Tuning a minibinder against the hydrolase YniC

This site on YniC, a bacterial 2-deoxyglucose-6-phosphate hydrolase, mixes acidic side chains, an arginine, exposed aromatic rings and loops with accessible backbone. A binder has to cover the greasy parts without stranding polar groups that would otherwise bond to water.

The target sequence: MDGLIIDSEPLWRKAEISVFNSMGFDFSDEMCIQTMGMRIDAVVEHWHNKFKWENPSIGEVVNNIQNQVIELVRNYGKPLEGVKETIDELIDNNIPIAIASSSSKKIINAVVDKLNLNDKFDVLHSAEDEHFGKPSPDVFLSTAKMLKMENNKCIVLEDSNFGMQAAINAGMKVIVVPEKGTLPNWTKKANLTLQSLEKFSINSLFEL

The starting binder, 68 residues long: LNLTPKEVDMHYSRVAVLVEKGMFELMTPEDRKLYRGVFAWFREYAREKGKPTPEYVLEIQRRFEANE

A model of the two together, with the target as the first chain:
């Protein structure tokens, strides 16, 4: 979802900076980059370990950041290139589709609402309901079960190394769409790498 | 460690990202002690379930230990 469907990483950074600065810290984009890829609770724990504030609690800070992300998604959320076309092509070919995301269900719903993707997905699943996040396969295994599909008949689209590893660990094929203008070495483990969903083709899906 | 699976996974998320990025200098001695506990926790958890430790845990552990 984040970094694949919606250009949300700038919104997450803005939310983190806003919340930590409201607590009296001098937070920067460079500091956000240190924790990029962590779960939001791990991000807050990282900075709590360093700054050792007493109030608000870690849980309250996490909740405040998530609420700020929801607000920023509602106001500024934009689809990444080729997202709507890819989703429409999959639907037109009667392929069941789902969101399986590390983000909370409230954030998933805010994204789907903002991007006018209501009723496009057969399943919306958050890893917040799993014990273990990516690269654990659990979010994808649970999503496949909700779709009533065998794991080896599922294909994952991912933008992250840990998301790709979670798909491989689930016994699923994976198409990676890394950050635009990048081709990291970890993408070599994917079944297919696309620079953008603008390059997505249903024929590529069938050849996997 | 007397943590829930979700709490241990939070700490795993932090160490996994720091290892992936090669940011070992951001780990305090207290962090390193905690991460050794996290890896031991996953090993014991898998043993109690009658399963091998997940490879994604072992991979991060090996890279962590190579830079201790």
């Amino acid at each position: 979802m984040d970094g694949l469907i919606i250009d949300s990483e700038p919104l997450w950074r803005k939310a983190e900076i806003s919340v930590f600065n409201s607590m009296g810290f001098d937070f920067s984009d460079e500091m956000c980059i240190q924790t990029m890829g962590m779960r939001i609770d791990a991000v807050v724990e990282h900075w709590h370990n360093k700054f050792k504030w007493e109030n608000p609690s870690i849980g309250e800070v996490v909740n405040n950041i998530q609420n700020q992300v929801i607000e920023l998604v509602r106001n500024y959320g934009k689809p990444l290139e080729g997202v709507k076309e890819t989703i429409d092509e999959l639907i037109d070919n009667n392929i069941p589709i789902a969101i399986a995301s590390s983000s909370s269900k409230k954030i998933i719903n805010a994204v789907v609402d903002k991007l006018n993707l209501n009723d496009k997905f057969d399943v919306l699943h958050s890893a917040e309901d799993e014990h273990f996040g990516k690269p654990s396969p659990d979010v994808f295994l649970s999503t496949a079960k909700m779709l009533k599909m065998e794991n080896n008949k599922c294909i994952v689209l991912e933008d992250s190394n840990f998301g790709m590893q979670a798909a491989i660990n689930a016994g699923m094929k994976v198409i990676v769409v890394p950050e635009k203008g990048t081709l990291p070495n970890w993408t070599k483990k994917a079944n297919l790498t696309l620079q953008s969903l603008e390059k997505f083709s249903i024929n590529s899906l069938f050849e996997l | 460690l007397n943590l829930t699976p979700k709490e241990v996974d939070m700490h795993y998320s932090r160490v996994a990202v720091l290892v992936e990025k090669g940011m070992f200098e951001l780990m305090t001695p207290e962090d390193r002690k905690l991460y050794r506990g996290v890896f031991a926790w996953f090993r014991e958890y898998a043993r109690e379930k009658g399963k091998p430790t997940p490879e994604y845990v072992l991979e991060i552990q090996r890279r962590f230990e190579a830079n201790e």

All structures and binding outcomes here come from a structure prediction model, not from experiment. The binder's first helix lies across the site, with further contacts from its second and third. Each mutant is built on and compared with the template, the best design so far. Changes always refer to binder residues.

Introduce p.Phe42Leu and what you get is a steep decline in predicted binding. Phe42, in the second helix, joins Trp41 and Tyr45 against the target's Phe132. With leucine, the model finds no reliable arrangement of the complex, suggesting that this aromatic cluster needs the broad, flat ring.

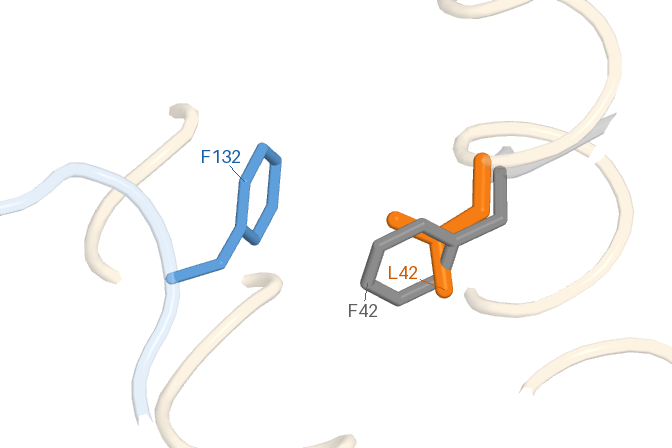
The change p.Phe42Leu beside target Phe132, with the old side chain gray, the new one orange and target residues blue. Dashes in these pictures mark polar contacts in a single prediction; some don't hold up in repeat predictions, and the text doesn't count them.

Under p.Met10Phe, the interface is expected to become much weaker. Met10, in the first helix, rests against the target's Asp41, Ala42 and Glu45, and the mutant has no dependable docking position. Flexible methionine can probably follow this surface where a rigid ring cannot.

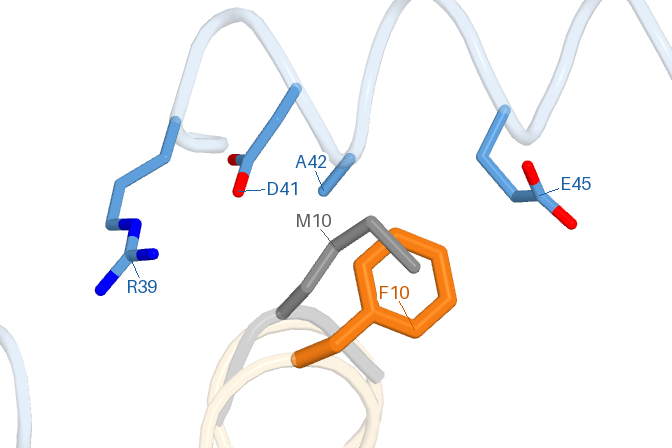
The change p.Met10Phe near target Arg39, Asp41, Ala42 and Glu45.

With p.Pro5Phe, p.Val38Ile and p.Glu48Lys together, the binder is likely poorer than the template. Pro5, at the start of the first helix, touches the target's His131 and Phe132; phenylalanine keeps only Phe132. Binder Lys6 also loses its bond to target Glu128, and Ser13 stops leaning on target Arg39. Positions 38 and 48 make no lasting contact before or after, so the ring is a suspect, but the blame cannot be assigned.

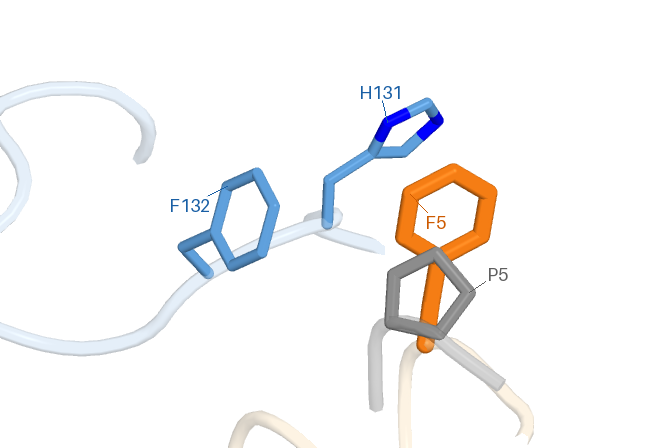
The change p.Pro5Phe beside target His131 and Phe132.

Introduce p.Ser13Asn and predicted binding improves. Like serine, asparagine in the middle of the first helix lies against the target's Arg39 and hydrogen-bonds to its backbone. Farther along, binder Lys21 gains a bond to the backbone of target Met36, so the longer polar side chain may seat the helix better. This mutant becomes the template.

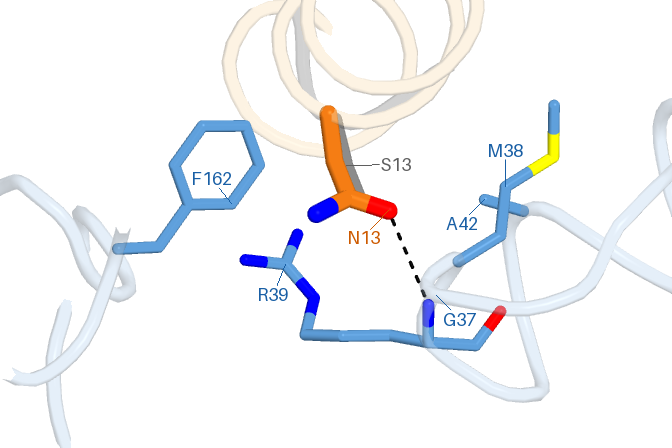
The change p.Ser13Asn near target Met38, Arg39 and Ala42.

Under p.Lys6Arg, the modelled interface becomes far weaker. In this template, Lys6 bonds to the backbone of the target's Glu128 and lies along His131. Arginine keeps the charge, yet the complex can no longer be placed with confidence. Its wide guanidinium group may not fit where lysine's compact tip does.

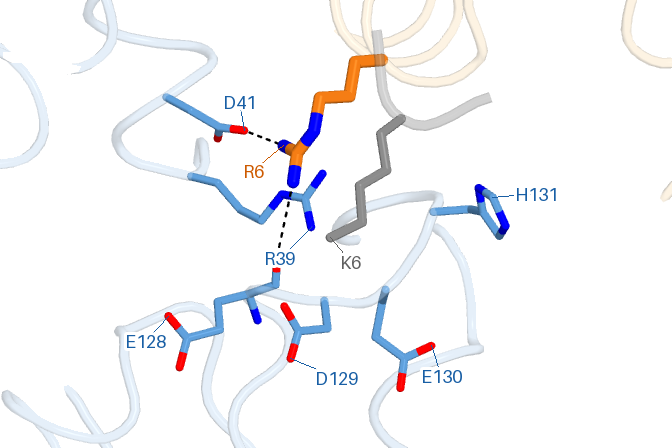
The change p.Lys6Arg near target Glu128, Glu130 and His131.

Make the change p.Asp31Asn and you likely have a better binder. Asp31, in the second helix, only grazes the target's Asn49 in the template, whereas asparagine hydrogen-bonds to it. An amide can both donate and accept, and shedding a negative charge may help near an acidic surface. Although binder Glu20 loses its bond to target Asn161, the change is carried forward.

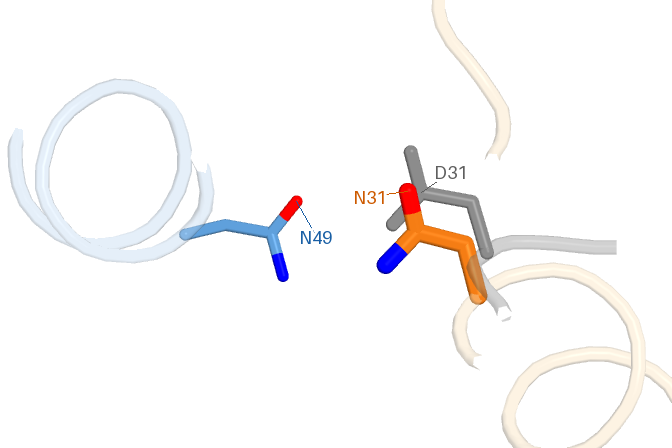
The change p.Asp31Asn beside target Asn49.

Introduce p.Lys6Ser and the prediction is a decline in binding. Lysine here bonds to the backbone of the target's Glu128 and Glu130, while serine merely brushes His131. The bond from binder Glu20 to target Asn161 returns, but evidently does not compensate. Taken with the arginine result, this suggests that both reach and a small charged tip matter.

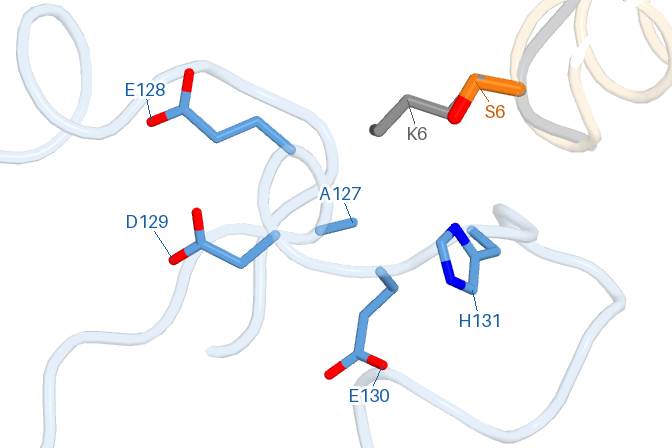
The change p.Lys6Ser near target Glu128, Glu130 and His131.

Under p.Asp9Leu, the computed interface weakens sharply. Asp9, in the first helix, forms a salt bridge with the target's Arg39, touches Phe132 and bonds to the backbone of Gly133. Leucine yields no credible complex, probably because a hydrocarbon leaves those polar groups without a partner.

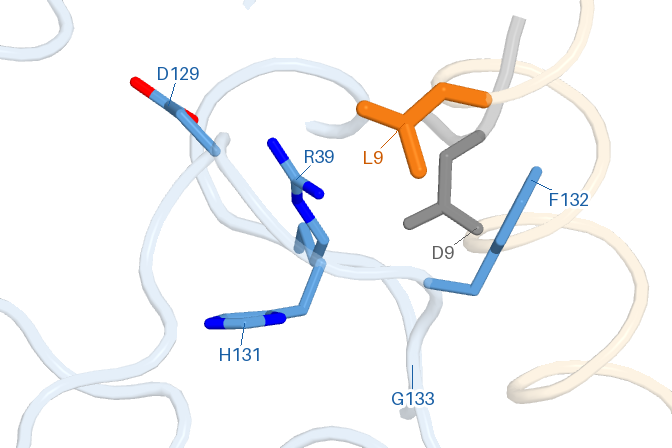
The change p.Asp9Leu near target Arg39, Phe132 and Gly133.

With p.Glu48Lys alone, the binder is likely on par with the template. Neither side chain at this second-helix position holds a contact with the target, which may be why reversing the charge matters so little. The template stays as it is.

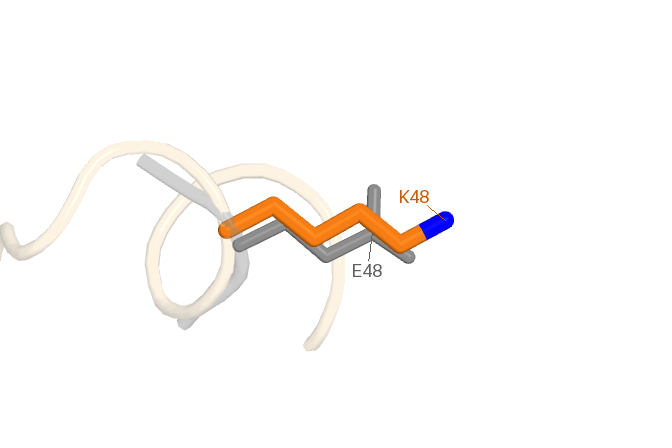
The change p.Glu48Lys, with no target residue close enough to draw.

Introduce p.Lys21Met and predicted binding declines. Lys21, at the far end of the first helix, hydrogen-bonds to the backbone of the target's Ile33, while methionine makes no persistent contact. The two are similar in length, so the loss points to lysine's charged hydrogen-bond donor.

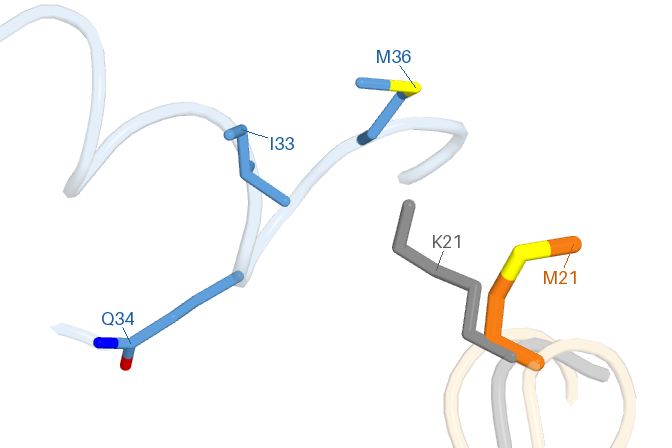
The change p.Lys21Met near target Ile33, Gln34 and Met36.

Under p.Thr4Ser, p.Val15Leu and p.Glu48Lys together, the interface is expected to become stronger. None of these positions engages the target steadily, before or after, although binder Lys21 gains a bond to the backbone of target Gln34. Serine just ahead of the first helix or leucine within it might adjust how the helix sits, but direct contacts do not explain the gain. Lys48 was neutral alone, and the other changes are not isolated. All three enter the template.

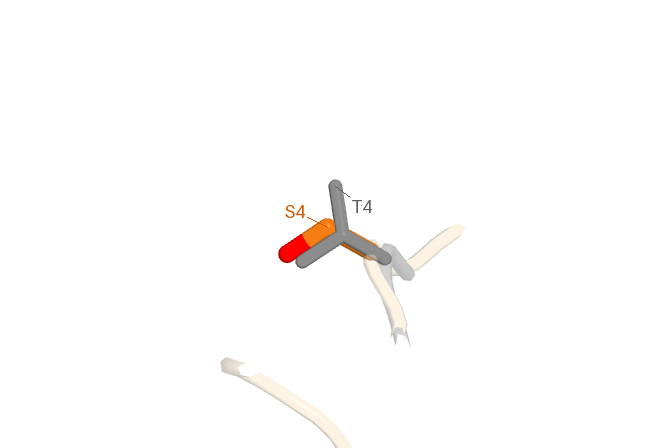
The change p.Thr4Ser, with no target residue close enough to draw.

The change p.Lys21Arg gives a binder that is likely as good as the template. Arginine preserves lysine's bonds to the backbone of the target's Ile33, Gln34 and Met36 and also rests on Met36, while binder Met23 comes against Gln34. The extra contact brings no clear benefit, so lysine stays. Unlike position 6, this spot seems to accept either long, positive donor.

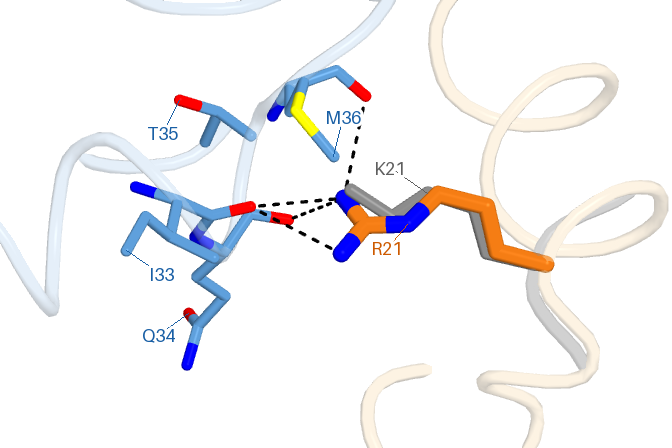
The change p.Lys21Arg near target Ile33, Gln34 and Met36.

Introduce p.Arg14Glu, p.Glu20Gln and p.Tyr56Arg and what you get is a large drop in predicted binding, with no trustworthy pose. In the template's first helix, Arg14 pairs with the target's Glu45 and bonds to His46, while Glu20 bonds to Asn161 and lies on Phe162. Tyr56, in the third helix, covers the target's Pro135 and Ser136. Setting a glutamate opposite Glu45 should be repulsive, but any of these changes could contribute.

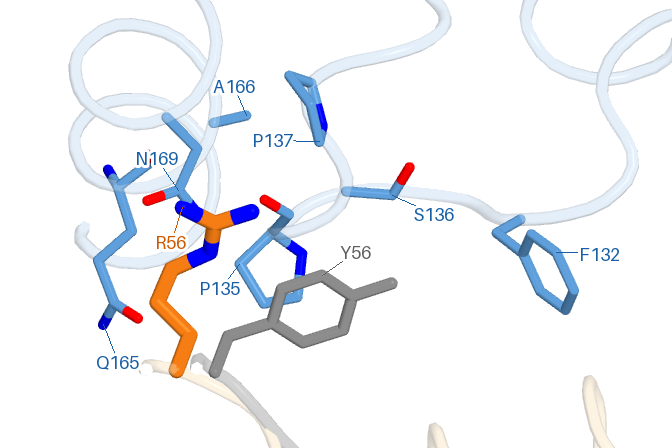
The change p.Tyr56Arg, laid onto the template's pose, near target Pro135 and Ser136.

Under p.Glu20Val, the interface is predicted to become much weaker. Glutamate reaches across the target's Phe162 to bond with Asn161, and with valine the model settles on no convincing complex. Valine is short, cannot make that bond and suits helices less well. An earlier mutant improved while losing the bond, so length or helix stability may matter too.

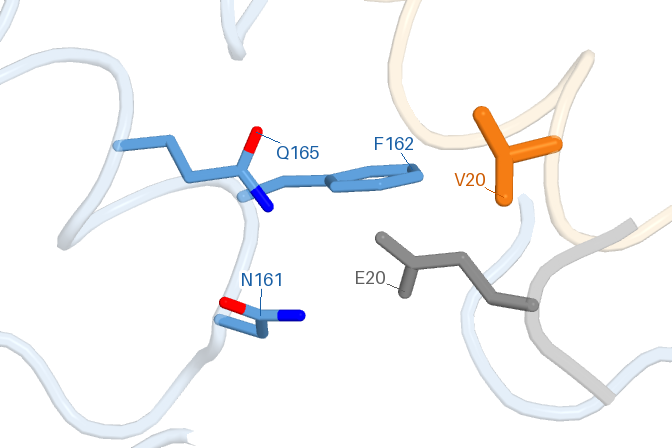
The change p.Glu20Val, laid onto the template's pose, near target Asn161 and Phe162.

With p.Tyr12Glu, the binder is likely far poorer than the template. Tyr12, in the first helix, lies against the target's Pro135, a common and favorable pairing of rings. Glutamate leaves the docking unresolved, plausibly because it replaces that nonpolar cover with a charge.

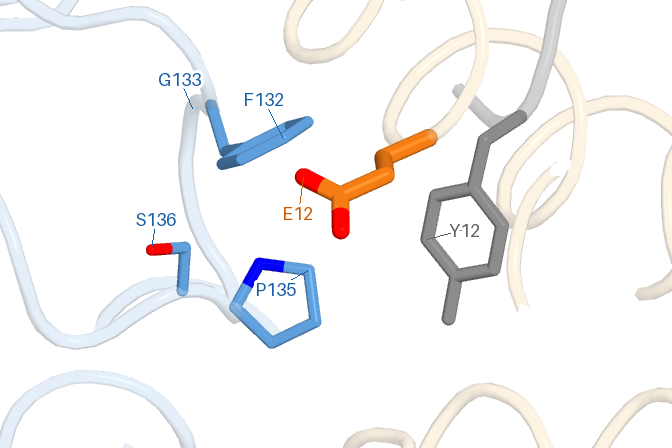
The change p.Tyr12Glu, laid onto the template's pose, near target Phe132 and Pro135.

Introduce p.Arg14Ile and computed binding falls steeply. Isoleucine still touches the target's Met38 and also lies against Ala42 and Glu45, but arginine's salt bridge to Glu45 and its contacts with His46 are gone. Binder Asp9 gains a backbone hydrogen bond with target Arg39, while Lys21 releases target Gln34 and Met36, and Asn31 releases target Asn49. Nonpolar packing apparently cannot replace arginine's polar anchoring.

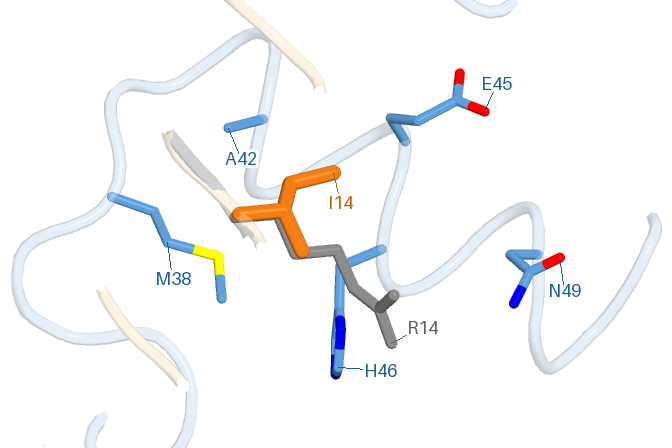
The change p.Arg14Ile near target Met38, Ala42, Glu45 and His46.

The best design overall carries p.Thr4Ser, p.Ser13Asn, p.Val15Leu, p.Asp31Asn and p.Glu48Lys. It is predicted to bind far better than the starting binder, with a confidently modelled interface.

Its sequence: LNLSPKEVDMHYNRLAVLVEKGMFELMTPENRKLYRGVFAWFREYARKKGKPTPEYVLEIQRRFEANE

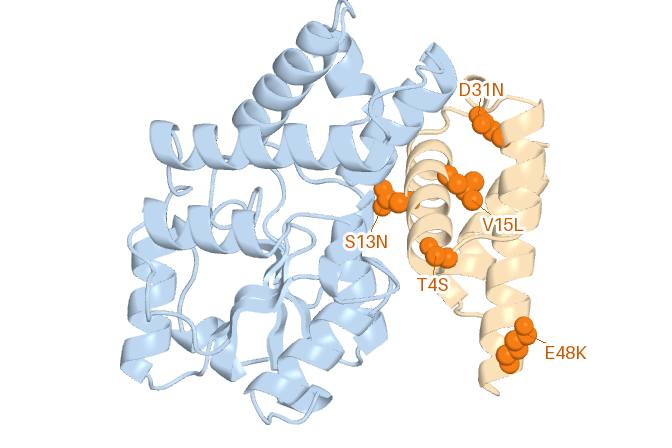
The final complex, with the target pale blue, the binder pale orange and side chains that differ from the start as orange spheres.

The predictions favor a first helix anchored by well-matched polar side chains. On the binder, that means lysine at 6 for the target's backbone at Glu128 and Glu130, aspartate at 9 for Arg39, arginine at 14 for Glu45 and His46, and glutamate at 20 for Asn161 and Phe162. Position 21 takes lysine or arginine to meet the target's backbone around Ile33. Asparagine is preferred at 13, against target Arg39, and at 31 in the second helix, opposite target Asn49.

For packing, they favor flexible methionine at binder position 10, tyrosine at 12 over the target's Pro135, and phenylalanine at 42 in the cluster around target Phe132. They argue against swapping the charged anchors for hydrophobic residues, putting a rigid ring at 10 or an acid at 12, and shortening Lys6. Even conservative changes call for care, since arginine at 6 and leucine at 42 are both predicted to be very costly.